# Replacements in a nanobody against a putative Bdellovibrio acetyltransferase

The starting design was a 116-residue nanobody (VHH) modelled against a putative acetyltransferase from Bdellovibrio. All structures and outcomes here were computed, not measured.

Target sequence: MKVENRLNDKFVLAIPGAGEGVLSYRRGRNNALDLYSTVVPEAARGQNLGDKLVRAALDFAKQEGVKVIPTCPYVAHWFSKHPEESGMLL

Starting design: QLQLVESGGGLVQAGGSMRLSCAASGSVSGYIMGWHRQAPGKQRELVAAINDDNTYEDDSVKGRFTISRDNTKNTVYLQMNSLKVEDTAVYYCARIGIGYGFRMYWGQGTQVTVSS

Predicted complex (target, then binder):
Amino acid sequence: MKVENRLNDKFVLAIPGAGEGVLSYRRGRNNALDLYSTVVPEAARGQNLGDKLVRAALDFAKQEGVKVIPTCPYVAHWFSKHPEESGMLL
Amino acid sequence: QLQLVESGGGLVQAGGSMRLSCAASGSVSGYIMGWHRQAPGKQRELVAAINDDNTYEDDSVKGRFTISRDNTKNTVYLQMNSLKVEDTAVYYCARIGIGYGFRMYWGQGTQVTVSS
């Protein structure tokens, strides 16, 4: 399964039989990705879909040379568990 | 208002060692504490990070730099060994707040200059 980036709107991951996970974003200060909403279907919980969405957002930010803002509580918690990526925070 | 105060920077010859300290006016446990550096003309980059469970040192400094903390003193350290001229930068301490209303606090930085 591949995460789709709908530019300047959201990262989407379709899950067969369970709907889709969504990480919504917008541009903030210094053209950073403001990751402000994460929605994962309950039927797909335990498949690490939030992790896949955040990592896709980080890959995109790295490709563009910009930072991220972890406005969404899920994303903030994700960073609390991944200090190696804290350099991507604005 | 949280304050972070770096100390221990200065001039050192290549191959030498230096320890940076970051004294926080509040807790360091429960947070990501980080050391970042900014060399002239470059973007600030993460050097090392520590949380309650793990440590991280960037590949460019792994084996030479070690992050640690003393929760009772609210202090974070960066032990820097085998220093290279390329390590010359302003080193910044950061505390990254977790949860609602994400917050990032920075110290004012301490200069590290490695001479050949």
């Amino acid at each position: 399964m591949k995460v789709e980036n709908r530019l300047n709107d959201k990262f989407v991951l379709a899950i067969p039989g369970a709907g889709e996970g969504v990480l919504s974003y917008r541009r903030g200060r210094n053209n950073a990705l403001d990751l402000y909403s994460t929605v994962v279907p309950e039927a797909a919980r335990g498949q690490n879909l939030g992790d896949k969405l955040v990592r896709a957002a980080l890959d995109f930010a790295k490709q563009e040379g910009v930072k991220v803002i972890p406005t969404c509580p899920y994303v903030a918690h994700w960073f609390s568990k991944h200090p190696e990526e804290s350099g991507m925070l604005l | 208002q949280l304050q972070l105060v770096e100390s221990g920077g200065g001039l050192v010859q290549a191959g030498g060692s230096m320890r940076l300290s970051c004294a926080a006016s509040g807790s360091v446990s429960g947070y990501i504490m980080g050391w970042h550096r900014q060399a002239p003309g470059k973007q600030r980059e993460l050097v090392a990070a520590i949380n309650d469970d793990n440590t991280y040192e960037d590949d460019s400094v792994k084996g030479r730099f070690t992050i640690s903390r003393d929760n009772t003193k609210n202090t974070v350290y960066l032990q820097m060994n085998s220093l290279k001229v390329e390590d010359t930068a302003v080193y910044y301490c950061a505390r990254i707040g977790i949860g609602y209303g994400f917050r990032m606090y920075w110290g004012q930085g301490t200069q590290v200059t490695v001479s050949s």

Numbering is sequential along each chain and follows no antibody scheme.

The nanobody sat against the target's C-terminal helical region and tail. In CDR2, N51 hydrogen-bonded to the backbone of target S80, A49 and N51 touched target P83, and Y56 lay against target E84. I32 in CDR1 met target S80 and P83, while framework L46 met target E84 and G87. In CDR3, I96, F102 and M104 gathered around target L89, with F102 also reaching target P70, and I98 rested on target S80.

Each design was made from, and compared with, the best one so far, called the parent sequence.

## 1. N51D

Aspartate replaced the CDR2 asparagine that bonded to the target S80 backbone and touched P83. The variant was predicted to engage the target less strongly than the parent sequence did. No reliable pose emerged. Aspartate lacks the amide's hydrogen-bond donor, which the backbone contact may have needed.

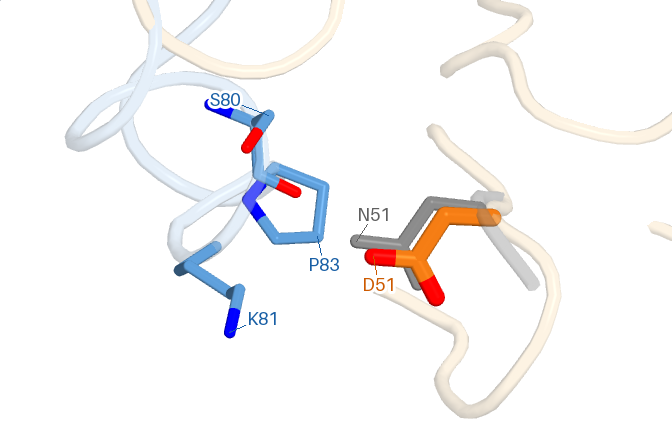
Binder N51D overlaid on the parent's pose, with the old side chain gray, the new one orange, and target S80, K81 and P83 blue. In every panel, a dashed line is a polar contact in that particular model; the text follows the consensus of the predictions, so the two can differ.

## 2. Y56Q

Binder Y56, which lay against helical target E84, became glutamine. The replacement was predicted to be detrimental to binding. The variant could not be placed with confidence, but a flexible amide was plausibly a poor substitute for a broad ring.

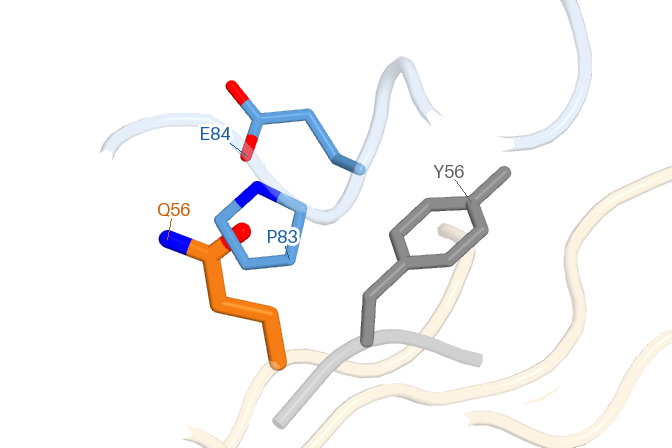
Binder Y56Q beside target P83 and E84.

## 3. Y56N

Logged Y56N, a shorter amide in place of the ring on target E84. Predicted affinity worsened. The binding geometry was uncertain, and lost aromatic surface was again a likely cause.

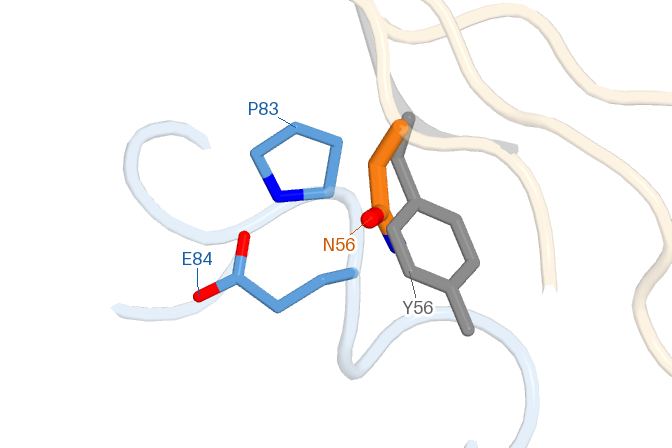
Binder Y56N overlaid on the parent's pose, near target P83 and E84.

## 4. Y100H

Y100 in CDR3 had no persistent target contact. Introducing histidine kept predicted affinity about the same, and the parent sequence was retained. H100 also made no lasting contact, suggesting that this side chain lay outside the working interface.

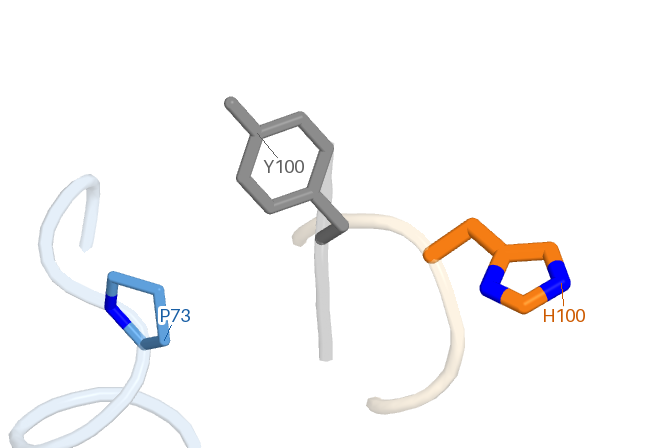
Binder Y100H near target P73.

## 5. Y56T

Threonine replaced the binder tyrosine resting on target E84. This variant was modelled as engaging the target less strongly than the parent sequence. Its contacts were unresolved, though a short, branched side chain probably could not cover what the ring had.

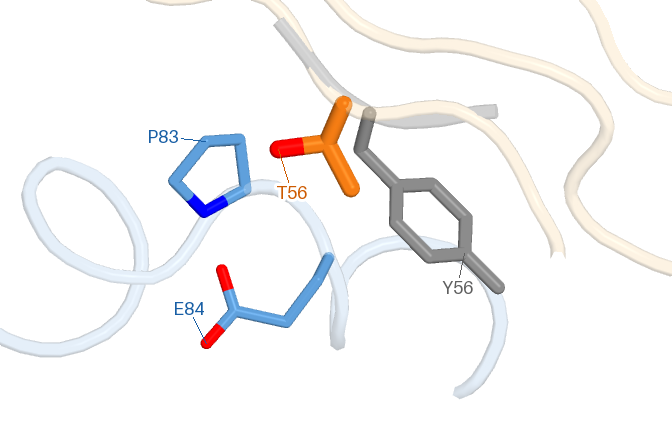
Binder Y56T beside target P83 and E84.

## 6. I98D

I98 in CDR3, which touched target S80, became aspartate. The replacement was predicted to harm binding. No dependable pose was found. Burying a carboxylate without a partner is costly, which may explain the loss.

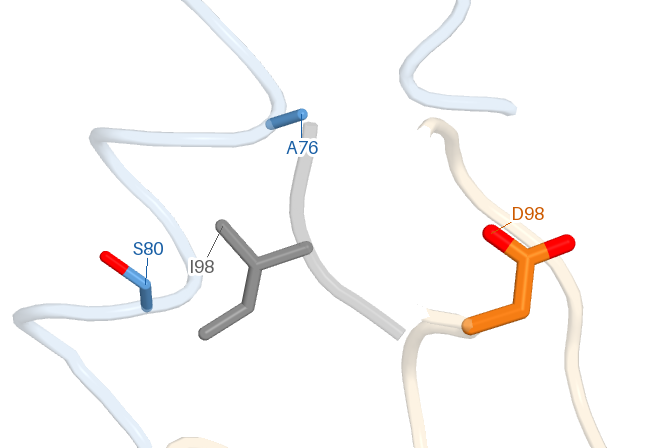
Binder I98D overlaid on the parent's pose, near target A76 and S80.

## 7. Y100T

Logged Y100T, removing a CDR3 ring that had no regular target partner. Predicted affinity was roughly maintained, and the parent sequence stayed. T100 likewise formed no stable contact, so the ring appeared dispensable.

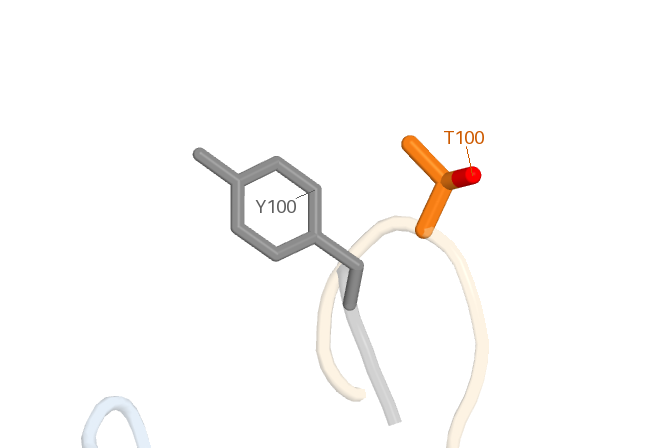
Binder Y100T, with the parent overlaid on the new pose and no target residue near enough to draw.

## 8. N54G and I98M

N54 in CDR2, without a persistent target contact, became glycine, and binder I98, on target S80, became methionine. Introducing both raised predicted affinity, and this design became the parent sequence.

M98 reached target A76, F79, S80 and L89. G54 made no lasting contact, but neighbouring binder D53 gained a salt bridge to target K81. The longer methionine may have filled space between helix and tail, while glycine may have let CDR2 turn more favorably. Neither replacement was tested alone, so the credit could not be divided.

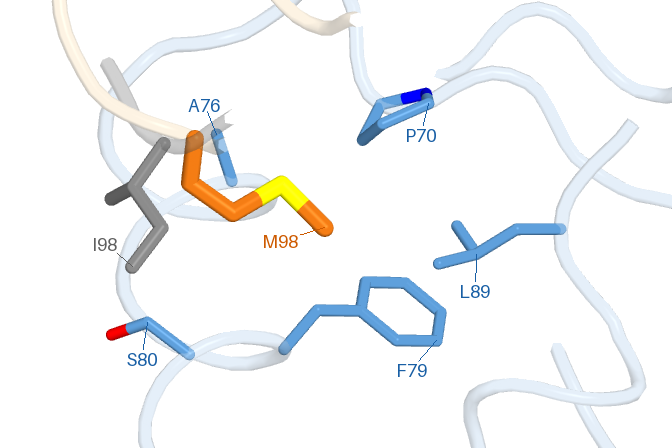
Binder I98M among target P70, A76, F79, S80 and L89.

## 9. N51W

Tryptophan replaced binder N51, which still bonded to the target S80 backbone and touched P83. The variant was predicted to engage the target less strongly than the new parent sequence.

W51 kept the P83 contact but lost the hydrogen bond. Binder A49, D53 and M98 lost their contacts with target P83, K81 and A76, respectively. Framework Q43 and R44 gained hydrogen bonds to target G65 and K67, suggesting that the bulky ring had shifted the nanobody.

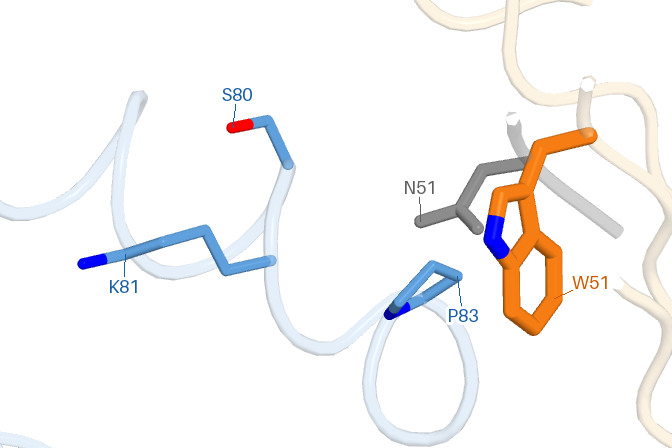
Binder N51W beside target S80, K81 and P83.

## 10. N51I

The same asparagine, at target S80 and P83, became isoleucine. This was predicted to be severely detrimental to binding, and no trustworthy pose remained. Isoleucine's side chain cannot hydrogen-bond. Together with N51D and N51W, this pointed to a need for a compact donor.

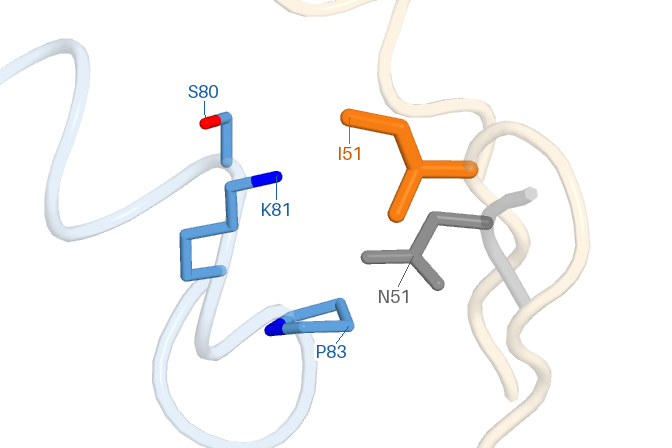
Binder N51I beside target S80, K81 and P83.

## 11. A49W and M98H

Logged A49W with M98H. Binder A49 had touched target P83, and M98 had touched target A76, F79, S80 and L89. Predicted affinity worsened sharply. The pose was uncertain. Tryptophan may have crowded the proline, or histidine may have been too polar for its site, but the effects were not separated.

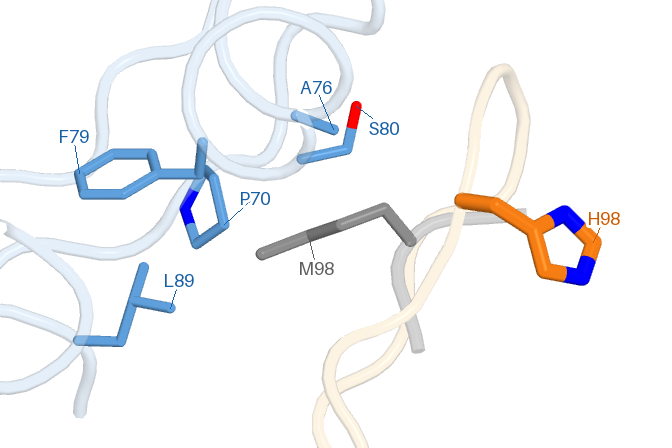
Binder M98H among target P70, A76, F79, S80 and L89.

## 12. Y56V

Binder Y56 still lay on target E84. Introducing valine lowered predicted affinity. V56 kept that contact, but binder A49 lost target P83 and the salt bridge to target K81 disappeared. Framework Q43 and R44 again picked up target G65 and K67. The tyrosine ring therefore seemed to help keep CDR2 seated.

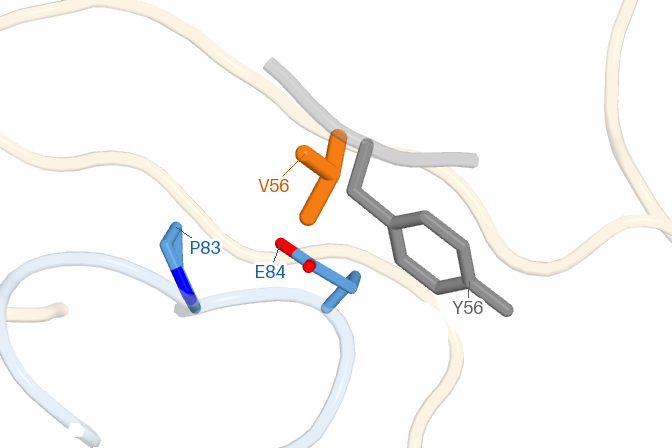
Binder Y56V beside target P83 and E84.

## 13. D53Y

Tyrosine replaced the CDR2 aspartate paired with target K81. The variant was predicted to engage the target far less strongly than the parent sequence. It could not be placed reliably. Losing the charge pair was a likely cause, perhaps compounded by added bulk.

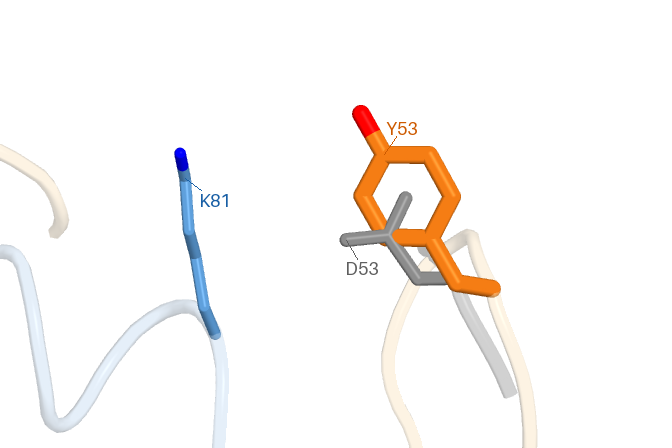
Binder D53Y beside target K81.

## 14. I32F and Y56V

I32 in CDR1, touching target P83, became phenylalanine, and binder Y56, on target E84, became valine. The pair was predicted to be highly detrimental to binding, with no settled pose. Y56V alone had cost less, suggesting that I32F added harm in this combination, possibly through crowding.

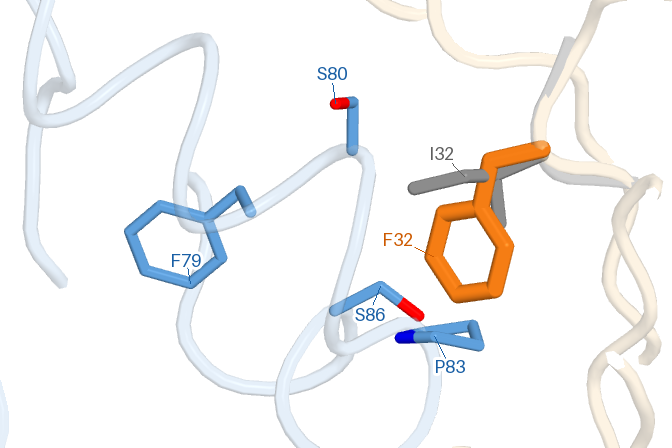
Binder I32F overlaid on the parent's pose, near target F79, S80, P83 and S86.

## 15. F102Y

Logged F102Y, adding a hydroxyl to the CDR3 ring that touched target P70 in a strand and L89 in the tail. Predicted affinity improved, and the replacement joined the parent sequence.

Y102 kept both contacts, reached target L90 and hydrogen-bonded to its backbone. Binder M104 also gained contact with L90. The hydroxyl probably anchored the tail without sacrificing the ring's packing.

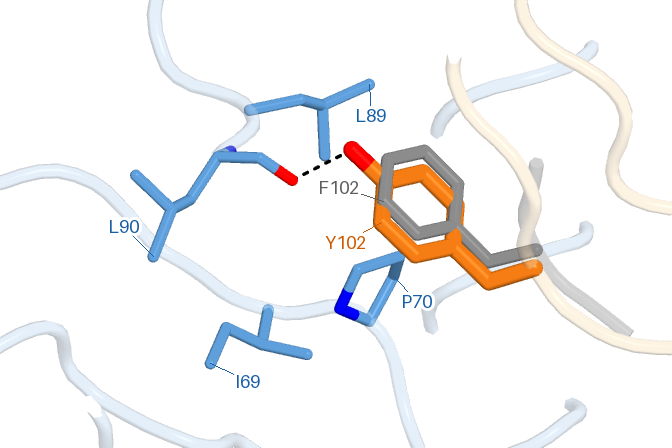
Binder F102Y among target I69, P70, L89 and L90.

## 16. I96M

I96 in CDR3 rested against target L89. Introducing methionine greatly lowered predicted affinity. There was no reliable pose to explain why. Both residues are hydrophobic, so isoleucine's compact, branched shape may have mattered.

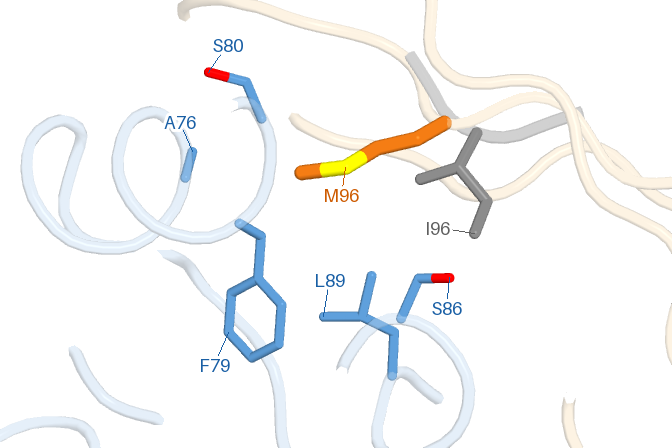
Binder I96M among target A76, F79, S80, S86 and L89.

## 17. M98F

Binder M98, which in the current parent sequence touched target P70, A76 and F79, became phenylalanine. The variant was predicted to engage the target more strongly and was carried forward.

F98 contacted target A76, F79, S80 and L89, though not P70, and binder I32 gained target S86. A rigid, nonpolar ring probably filled the space between helix and tail better than flexible methionine.

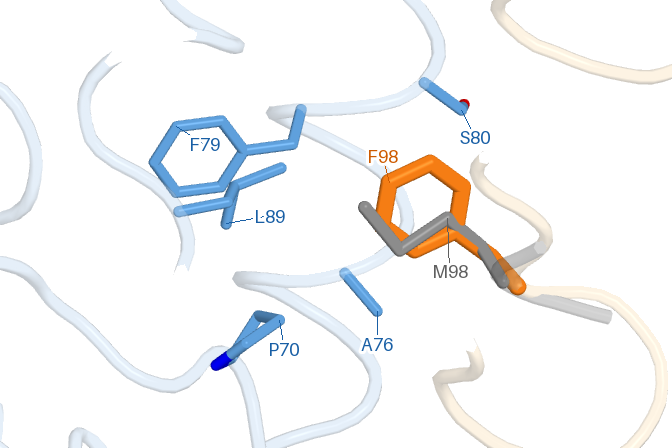
Binder M98F among target P70, A76, F79, S80 and L89.

## The final design and what the target favored

Design 17 was the best overall, carrying N54G, I98F and F102Y. It had a confidently modelled interface and was predicted to bind far better than the start.

Final sequence: QLQLVESGGGLVQAGGSMRLSCAASGSVSGYIMGWHRQAPGKQRELVAAINDDGTYEDDSVKGRFTISRDNTKNTVYLQMNSLKVEDTAVYYCARIGFGYGYRMYWGQGTQVTVSS

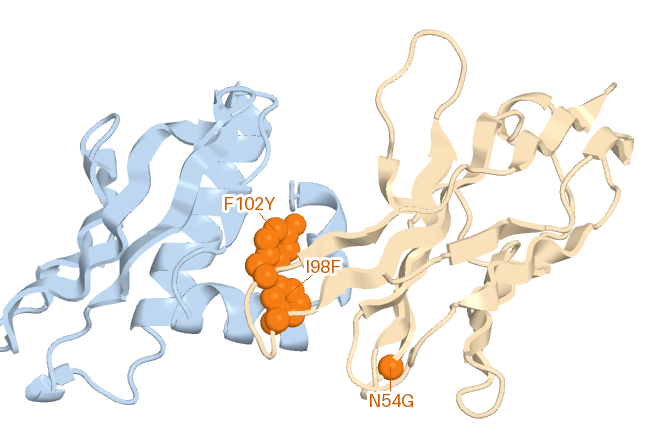
The final complex, with the target pale blue, the binder pale orange, and side chains that differ from the start as orange spheres.

The predictions favored a binder that held both the target's helical region and its tail. In CDR3, that meant a large nonpolar side chain at 98, with phenylalanine the best tried, against target A76, F79, S80 and L89. It also meant isoleucine at 96 against target L89, and tyrosine at 102 to bond with the target L90 backbone. Binder position 100 tolerated both replacements tried.

In CDR2, the predictions favored asparagine at 51 for the target S80 backbone, aspartate at 53 for target K81, and the tyrosine ring at 56 against target E84. Glycine at 54 accompanied the salt bridge, though its own contribution was not isolated.

They disfavored removing those polar partners, shrinking binder position 56, and placing aspartate at 98 or methionine at 96. Bulky rings at binder 32 and 49, near target P83, and histidine at 98 also looked risky, though that evidence came only from paired replacements.